# Shaping a minibinder against a Rieske domain-containing protein

The target, a Rieske domain-containing protein: MAGTRVLPAAELVENQPTRVVVDGVPIALVKDSAGDIHAIGDTCTHGEISLSEGFVEGETLECWAHGSPFSLITGKPLNLPAYEPVPVFPVEVIDGDVYIDPTITKEIQ

The starting design, a 78-residue minibinder: GGLSYEEALKLAEKIAEEVIEEFASEMSEEMVEKLREKLKEKIKILAEHNEDRSEEEAEYIFRRLITKIIKKFIRKNQ

Structure prediction before any mutation:
Amino acid sequence: MAGTRVLPAAELVENQPTRVVVDGVPIALVKDSAGDIHAIGDTCTHGEISLSEGFVEGETLECWAHGSPFSLITGKPLNLPAYEPVPVFPVEVIDGDVYIDPTITKEIQ
Amino acid sequence: GGLSYEEALKLAEKIAEEVIEEFASEMSEEMVEKLREKLKEKIKILAEHNEDRSEEEAEYIFRRLITKIIKKFIRKNQ
């Protein structure tokens, strides 16, 4: 079963994060320059800052308040390993729409 | 040891003005005014989350992040 329908994939602008709330869970959506769509928890693990207000570079999303880049793939912070990872949610695109089940997270490697 | 909140705030404000001036030719007067309003709250949050750093560390961090904030603002408003 697909998760909750969120929005059309075409509404996402490359490298511009979009904040969505899916079943009460705030999520940062990023369409990268390759067109792949990533969904990570929107709350920076240091200080409750919205990651959607941050900066995308390649496959990372950097917090604007701390300068802490998080991997869009694993949710792990890249330069500050003492910071906790953010959850990563699987994304499905069905008939052009983004679907997310926020109760399912990807395993961190 | 490092900067107090008030010292970090003054440093962030100084850097914000320097970066705004650096990119002023890429913005209309209306854009600059909007940017200053958006930066007021972000500068406070930047100072709060980066107090206790040395002045050198804070200057590097603020300049890097404020530059990215301003560049993102310019991109969205063009």
């Amino acid at each position: 079963m697909a998760g909750t329908r969120v929005l059309p994939a075409a509404e996402l602008v490359e490298n511009q994060p979009t904040r969505v709330v899916v079943d009460g869970v705030p999520i940062a959506l990023v369409k990268d320059s390759a067109g792949d769509i990533h969904a990570i928890g929107d709350t920076c693990t240091h200080g409750e800052i919205s990651l959607s207000e941050g900066f995308v570079e390649g496959e990372t999303l950097e917090c604007w308040a701390h300068g802490s880049p998080f991997s869009l793939i694993t949710g792990k912070p890249l330069n500050l390993p003492a910071y906790e990872p953010v959850p990563v949610f699987p994304v499905e695109v069905i008939d052009g729409d983004v679907y997310i089940d926020p109760t399912i997270t990807k395993e961190i490697q | 040891g490092g900067l107090s909140y008030e010292e970090a705030l003054k440093l962030a404000e100084k850097i914000a003005e320097e970066v705004i001036e650096e990119f002023a030719s890429e913005m209309s007067e209306e854009m600059v005014e909007k940017l200053r309003e958006k930066l007021k709250e972000k500068i406070k949050i930047l100072a709060e989350h980066n107090e206790d750093r040395s002045e050198e560390e804070a200057e590097y961090i603020f300049r890097r992040l404020i530059t990215k904030i301003i560049k993102k603002f310019i991109r969205k408003n063009q």

The site combines the target's Trp64–Gly67 stretch with nearby Glu53, Gly54, Phe55 and Glu62, offering aromatic surfaces alongside negative charges. The binder meets it with helices 2 and 3. All structures and outcomes here are computed, and none is measured in a laboratory. Each trial makes several replacements in the incumbent, the best design so far, and is judged against it.

## Trial 1: L46N/L65F

Binder Leu46 rests against target Trp64 and Ala65, while binder Leu65 lies against target Gly67. The pair is predicted to be very harmful, and the variant cannot be placed reliably on the target. Asparagine may be too polar for its neighbours, or phenylalanine too bulky to lie so near the target's backbone.

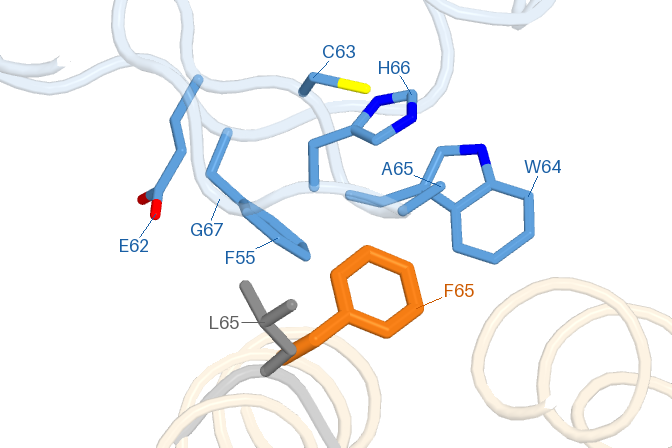
L65F, laid onto the incumbent's pose near target Phe55 and Glu62–Gly67, with the old side chain gray, the new one orange and the target blue. Throughout, dashed lines are the polar contacts of just the one model drawn; the text follows the consensus of the predictions, so the two can differ.

## Trial 2: E29G/K42R/K76E

Binder Lys42 forms a salt bridge with target Glu53 and leans on Trp64. Binder Lys76 only grazes target Gln16, and binder Glu29 has no consistent partner on the target.

The variant comes out ahead in the prediction and becomes the incumbent. Arg42 keeps the lysine's contacts, Glu76 settles against target Gln16, and Gly29 stays out of the interface. Binder Ile69 now reaches target Trp64. Binder Lys72 lies against target Glu53 but loses its hydrogen bond to that residue's backbone, as binder Asn50 does with target Ala65. A closer fit may explain the gain, though no single replacement can take the credit.

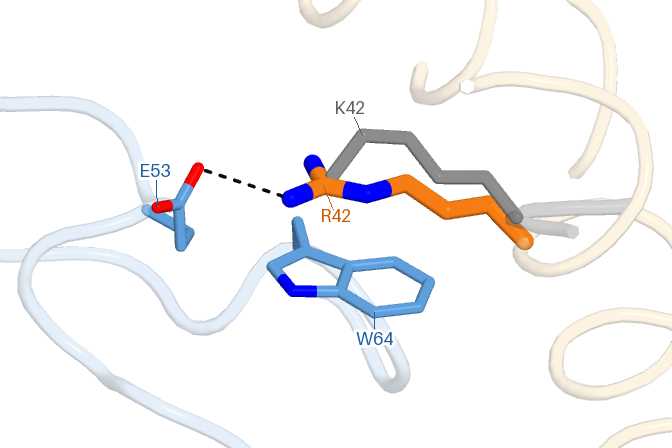
K42R beside target Glu53 and Trp64.

## Trial 3: H49F/I61T

In the incumbent, binder His49 touches target His66, whereas binder Ile61 has no regular contact. The replacements are predicted to be helpful, and both are carried forward. Phe49 covers target Ala65 as well as His66, while Thr61 remains uninvolved. The larger, nonpolar ring plausibly buries more of this loop, although it is not tested alone.

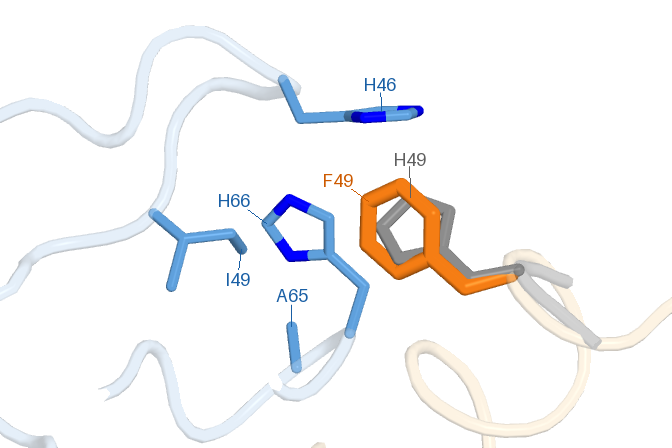
H49F among target His46, Ile49, Ala65 and His66.

## Trial 4: E13Q/K71E

Neither Glu13 in binder helix 1 nor Lys71 in helix 3 engages the target. Replacing them is predicted to be harmless but brings no gain, so the incumbent stays. The new side chains also lack partners, which probably explains why their altered charges matter so little.

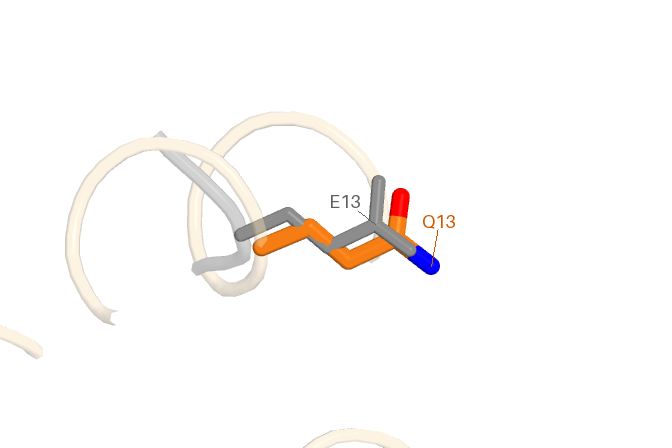
E13Q, with no target residue near enough to draw.

## Trial 5: R42E/L65E/R75Q

Binder Arg42 pairs with target Glu53 and touches Trp64, binder Leu65 sits against target His66 and Gly67, and binder Arg75 is free of the interface. This variant ranks far lower, with no dependable binding arrangement. Glu42 would face a like charge on the target, and Glu65 would put a carboxylate where a hydrocarbon fitted. Either could account for the loss.

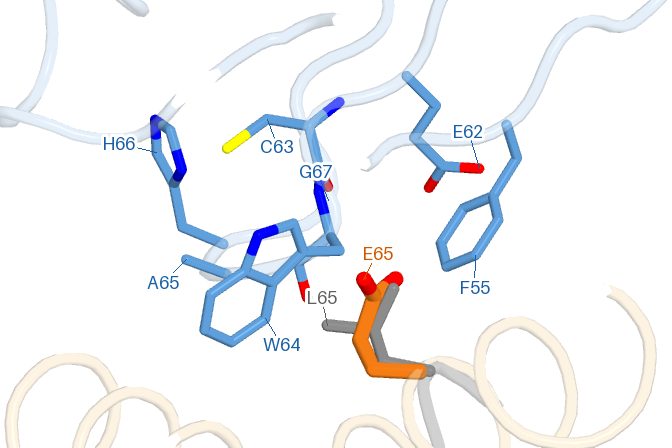
L65E, laid onto the incumbent's pose beside target Phe55 and Glu62–Gly67.

## Trial 6: R42K/I69Q/E76D

The binder residues replaced are Arg42, beside target Glu53 and Trp64; Ile69, which spans target Phe55 and Trp64; and Glu76, against target Gln16. The result comes out behind in the prediction.

Lys42 preserves the salt bridge, and Asp76 makes a hydrogen bond to target Gln16. Gln69 still touches target Phe55 but loses Trp64. A polar amide is a likely poor match for these aromatic rings, though the other replacements may contribute.

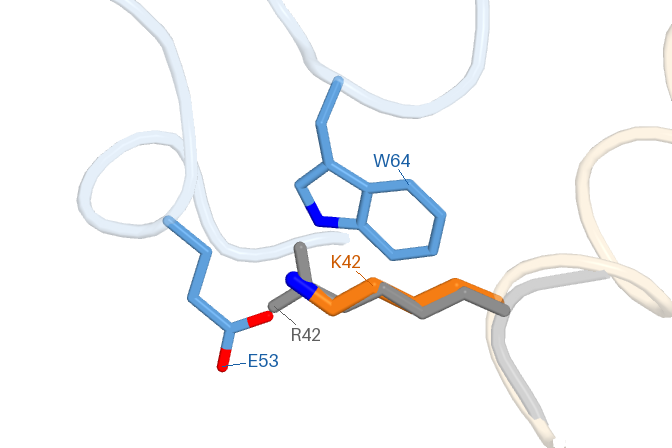
R42K next to target Glu53 and Trp64.

## Trial 7: K10E/E33A/E56A

Binder Lys10, Glu33 and Glu56, one on each helix, make no lasting contact with the target. The variant ranks about level with the incumbent, which is retained. The new residues stay clear of the interface too, suggesting some freedom at these positions.

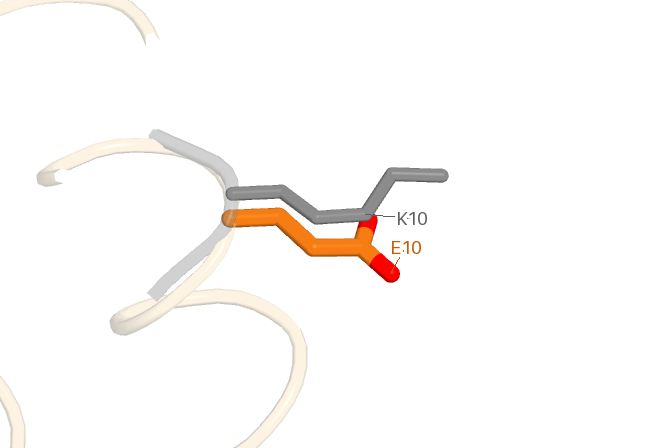
K10E, too far from the target for any of its residues to appear.

## Trial 8: I45V/K68F

Binder Ile45 nestles against target Ile49 and Trp64. Binder Lys68 lies along target Phe55 and forms a salt bridge with Glu62. The variant falls far behind in the prediction, and its placement is too uncertain to read contacts from. Valine shortens a nonpolar side chain, while phenylalanine cannot supply the lysine's charge; both are plausible costs.

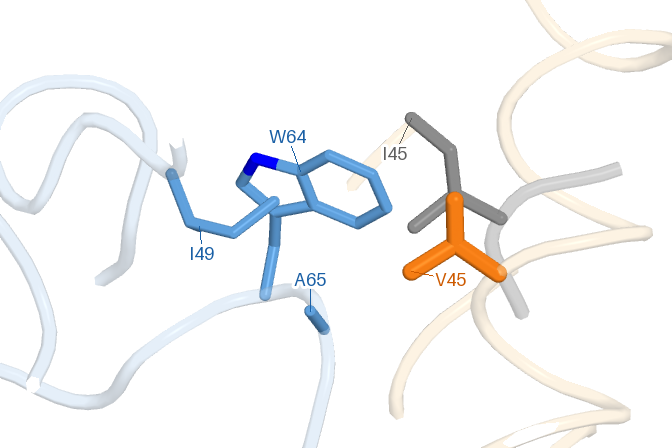
I45V near target Ile49, Trp64 and Ala65.

## Trial 9: I45L/R64E/I69L

Here binder Ile45, which touches target Ile49 and Trp64, and binder Ile69, which touches target Phe55 and Trp64, become leucines. Binder Arg64, salt-bridged to target Glu62, becomes glutamate. The combination is predicted to be strongly harmful.

Leu69 keeps both aromatic neighbours, but Leu45 loses target Ile49, and Glu64 finds no partner. The charge reversal probably turns attraction into repulsion. The lost contact at binder position 45 also shows that side chains of equal size need not fit alike.

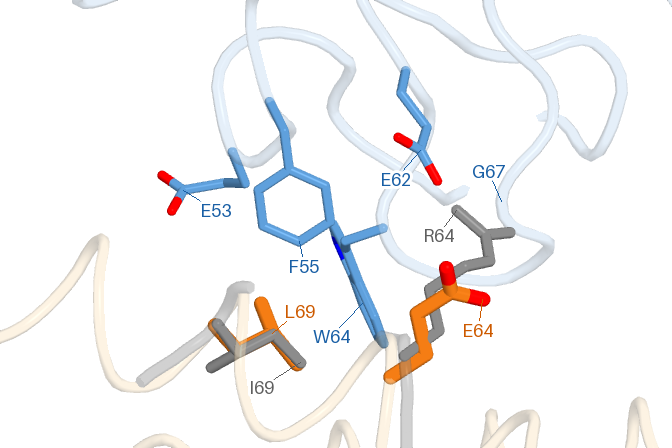
I69L and R64E, with target Glu53, Phe55, Glu62, Trp64 and Gly67.

## Trial 10: I45V/L65V

Valine replaces both binder Ile45, beside target Ile49 and Trp64, and binder Leu65, beside target His66 and Gly67. The design ranks much lower.

Val45 retains only target Trp64. Val65 loses the leucine's partners and merely brushes target Phe55 and Trp64, while binder Ile69 loses its hold on Trp64. Both replacements are nonpolar, so the likely problem is insufficient reach.

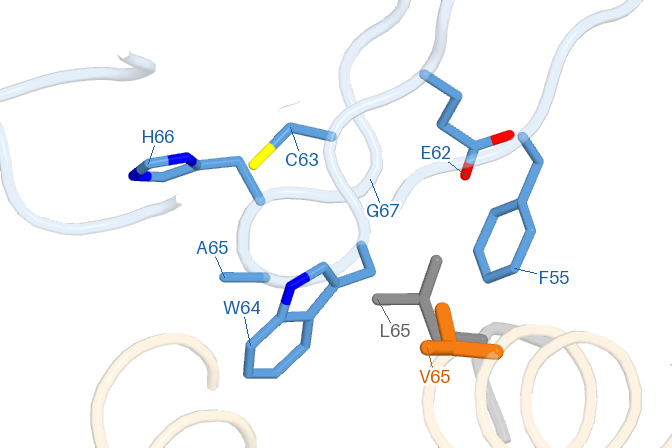
L65V beside target Phe55 and Glu62–Gly67.

## Trial 11: I45V/F49M/L65A

This trial replaces binder Ile45 and Leu65, which together cover target Ile49, Trp64, His66 and Gly67, along with binder Phe49, over target Ala65 and His66. It comes out behind in the prediction.

Met49 keeps the ring's partners, but Val45 again misses target Ile49, and Ala65 of the binder only skims target Phe55 and Trp64. Underfilling is again a reasonable inference. The contacts do not explain why the loss is milder than in trial 10.

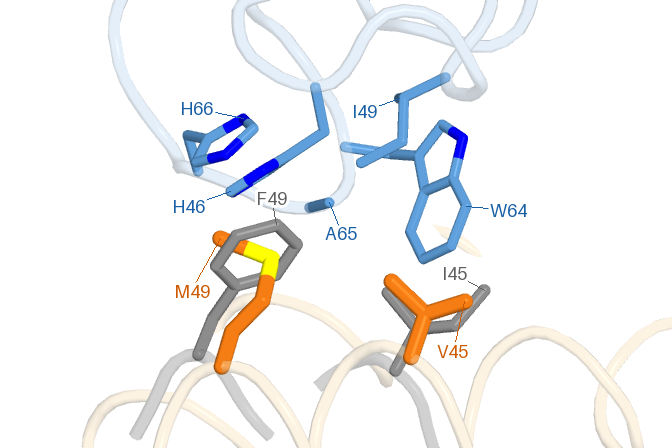
F49M and I45V among target His46, Ile49, Trp64, Ala65 and His66.

## Trial 12: F49H/E76K

Binder Phe49, against target Ala65 and His66, and binder Glu76, against target Gln16, return to their starting identities. The reversal is predicted to be harmful.

His49 makes only a glancing contact with target His46, and Lys76 leaves Gln16. Binder Lys72 no longer lies against target Glu53, instead regaining the hydrogen bond to its backbone. The lost surface contact seems to outweigh that bond, but the share of each replacement is unknown.

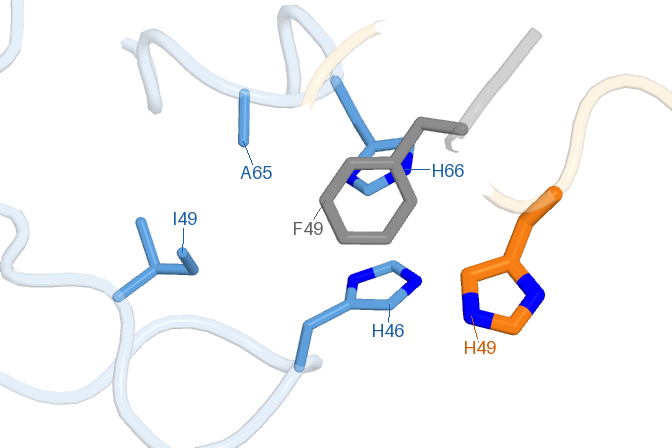
F49H near target His46, Ile49, Ala65 and His66.

## Trial 13: R42Y/F49I/L65M

Binder Arg42 meets target Glu53 and Trp64, binder Phe49 meets target Ala65 and His66, and binder Leu65 meets target His66 and Gly67. With all three replaced, the design ranks far lower.

Tyr42 stays against target Trp64 but offers Glu53 a hydrogen bond in place of a salt bridge. Ile49 of the binder keeps the ring's partners. Met65 touches target Phe55, Trp64 and Gly67, losing His66. Plenty of contact survives, so the missing charge or altered shapes may be responsible.

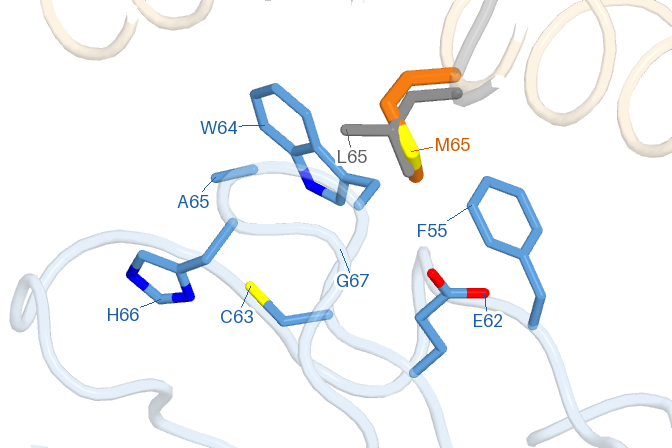
L65M beside target Phe55 and Glu62–Gly67.

## Trial 14: R42K/S54P/E76Q

Binder Arg42 contacts target Glu53 and Trp64, binder Glu76 contacts target Gln16, and Ser54 sits in a binder loop without a target partner. These replacements are predicted to be harmless overall, and the incumbent is kept.

Lys42 maintains the salt bridge, Pro54 stays uninvolved, and Gln76 just brushes target Gln16. Binder Lys72 exchanges its snug contact with target Glu53 for hydrogen bonds to the backbone of Ser52 and Glu53. Lysine thus appears adequate at binder position 42, which casts more suspicion on I69Q or E76D in trial 6.

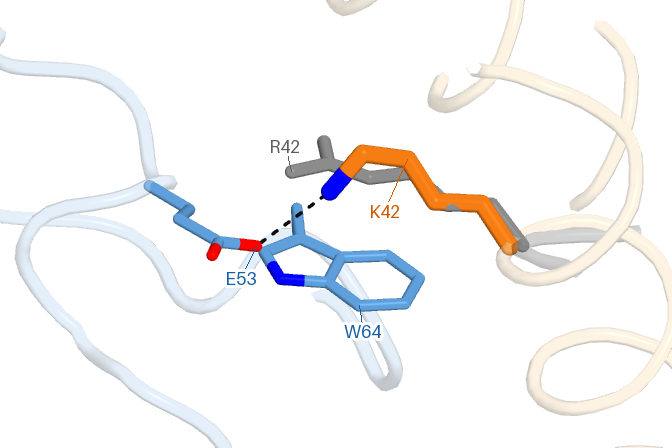
R42K with target Glu53 and Trp64.

## Trial 15: K68R/I69K/R75M

Binder Lys68 touches target Phe55 and pairs with Glu62, binder Ile69 spans target Phe55 and Trp64, and binder Arg75 has no partner. The set is predicted to be severely harmful, leaving no trustworthy model of the complex. Lys69 would bring a charge into an aromatic patch, a likely penalty. Arg68 conserves charge, but its broader tip may also fit poorly.

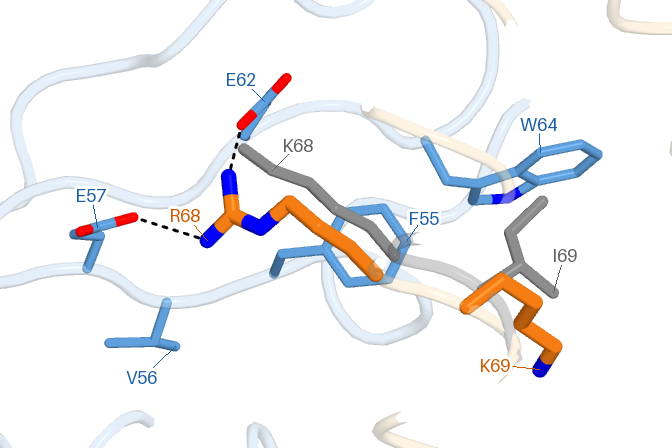
K68R and I69K near target Phe55, Val56, Glu57, Glu62 and Trp64.

## Trial 16: L65Y/K68R/K72Q

Binder Leu65 adjoins target His66 and Gly67, and binder Lys68 adjoins target Phe55 and Glu62. Binder Lys72 lies along target Glu53 and Phe55, hydrogen-bonding to the backbone of Gly54. The variant comes out far behind in the prediction and finds no convincing position on the target. Tyrosine may crowd the loop, arginine may fit differently, and glutamine removes a positive charge near an acidic residue; these effects cannot be separated.

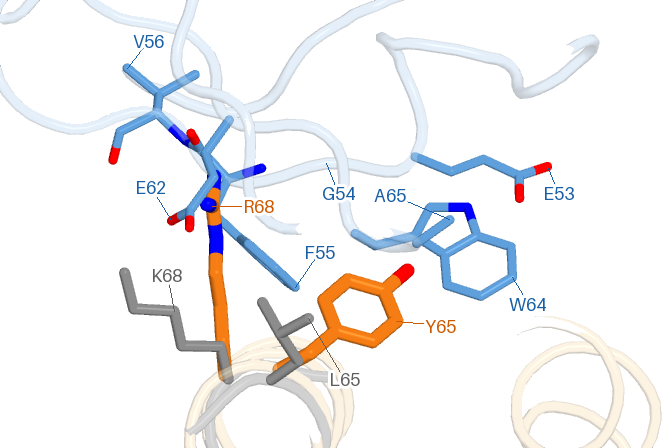
L65Y and K68R, laid onto the incumbent's pose near target Glu53, Phe55, Glu62, Trp64 and Ala65.

## What this target wants

The best design comes from trial 3 and carries E29G/K42R/H49F/I61T/K76E. It ranks far higher than the start, with a confidently predicted interface.

Its sequence: GGLSYEEALKLAEKIAEEVIEEFASEMSGEMVEKLREKLKERIKILAEFNEDRSEEEAEYTFRRLITKIIKKFIRENQ

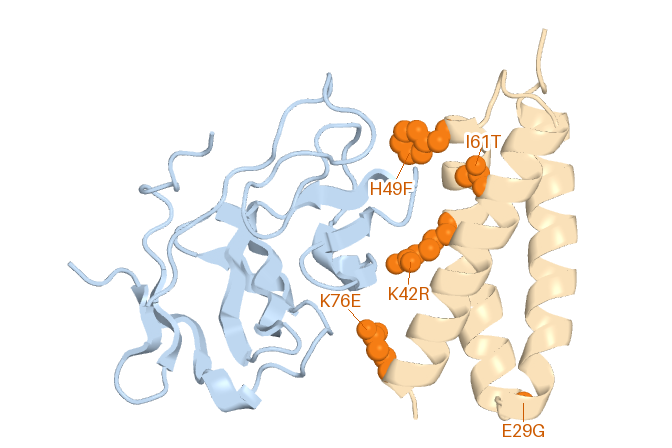
The final complex, with the target pale blue, the binder pale orange and side chains that differ from the start as orange spheres.

The predictions favor a closely fitted nonpolar centre, although every preference is inferred from combined replacements. Binder Ile45, Leu46 and Ile69 surround target Trp64, with Ile45 also reaching target Ile49 and Ile69 reaching Phe55. Binder Phe49 covers target Ala65 and His66, and binder Leu65 fits against target His66 and Gly67. Shape appears to matter as much as hydrophobicity: every variant that replaces binder Ile45 or Leu65 ranks lower, even with similar side chains.

Around this centre, the predictions favor long, positive side chains: arginine or lysine at binder position 42 for target Glu53, binder Arg64 and Lys68 for target Glu62, and binder Lys72 along target Glu53–Phe55. Binder Glu76 adds a contact with target Gln16, though a variant with glutamine there ranks similarly. The replacements to avoid are those that remove or reverse these positive charges, put polar groups at binder positions 46, 65 or 69, or shrink or enlarge the fitted nonpolar side chains. Trials confined to positions away from the interface make little predicted difference.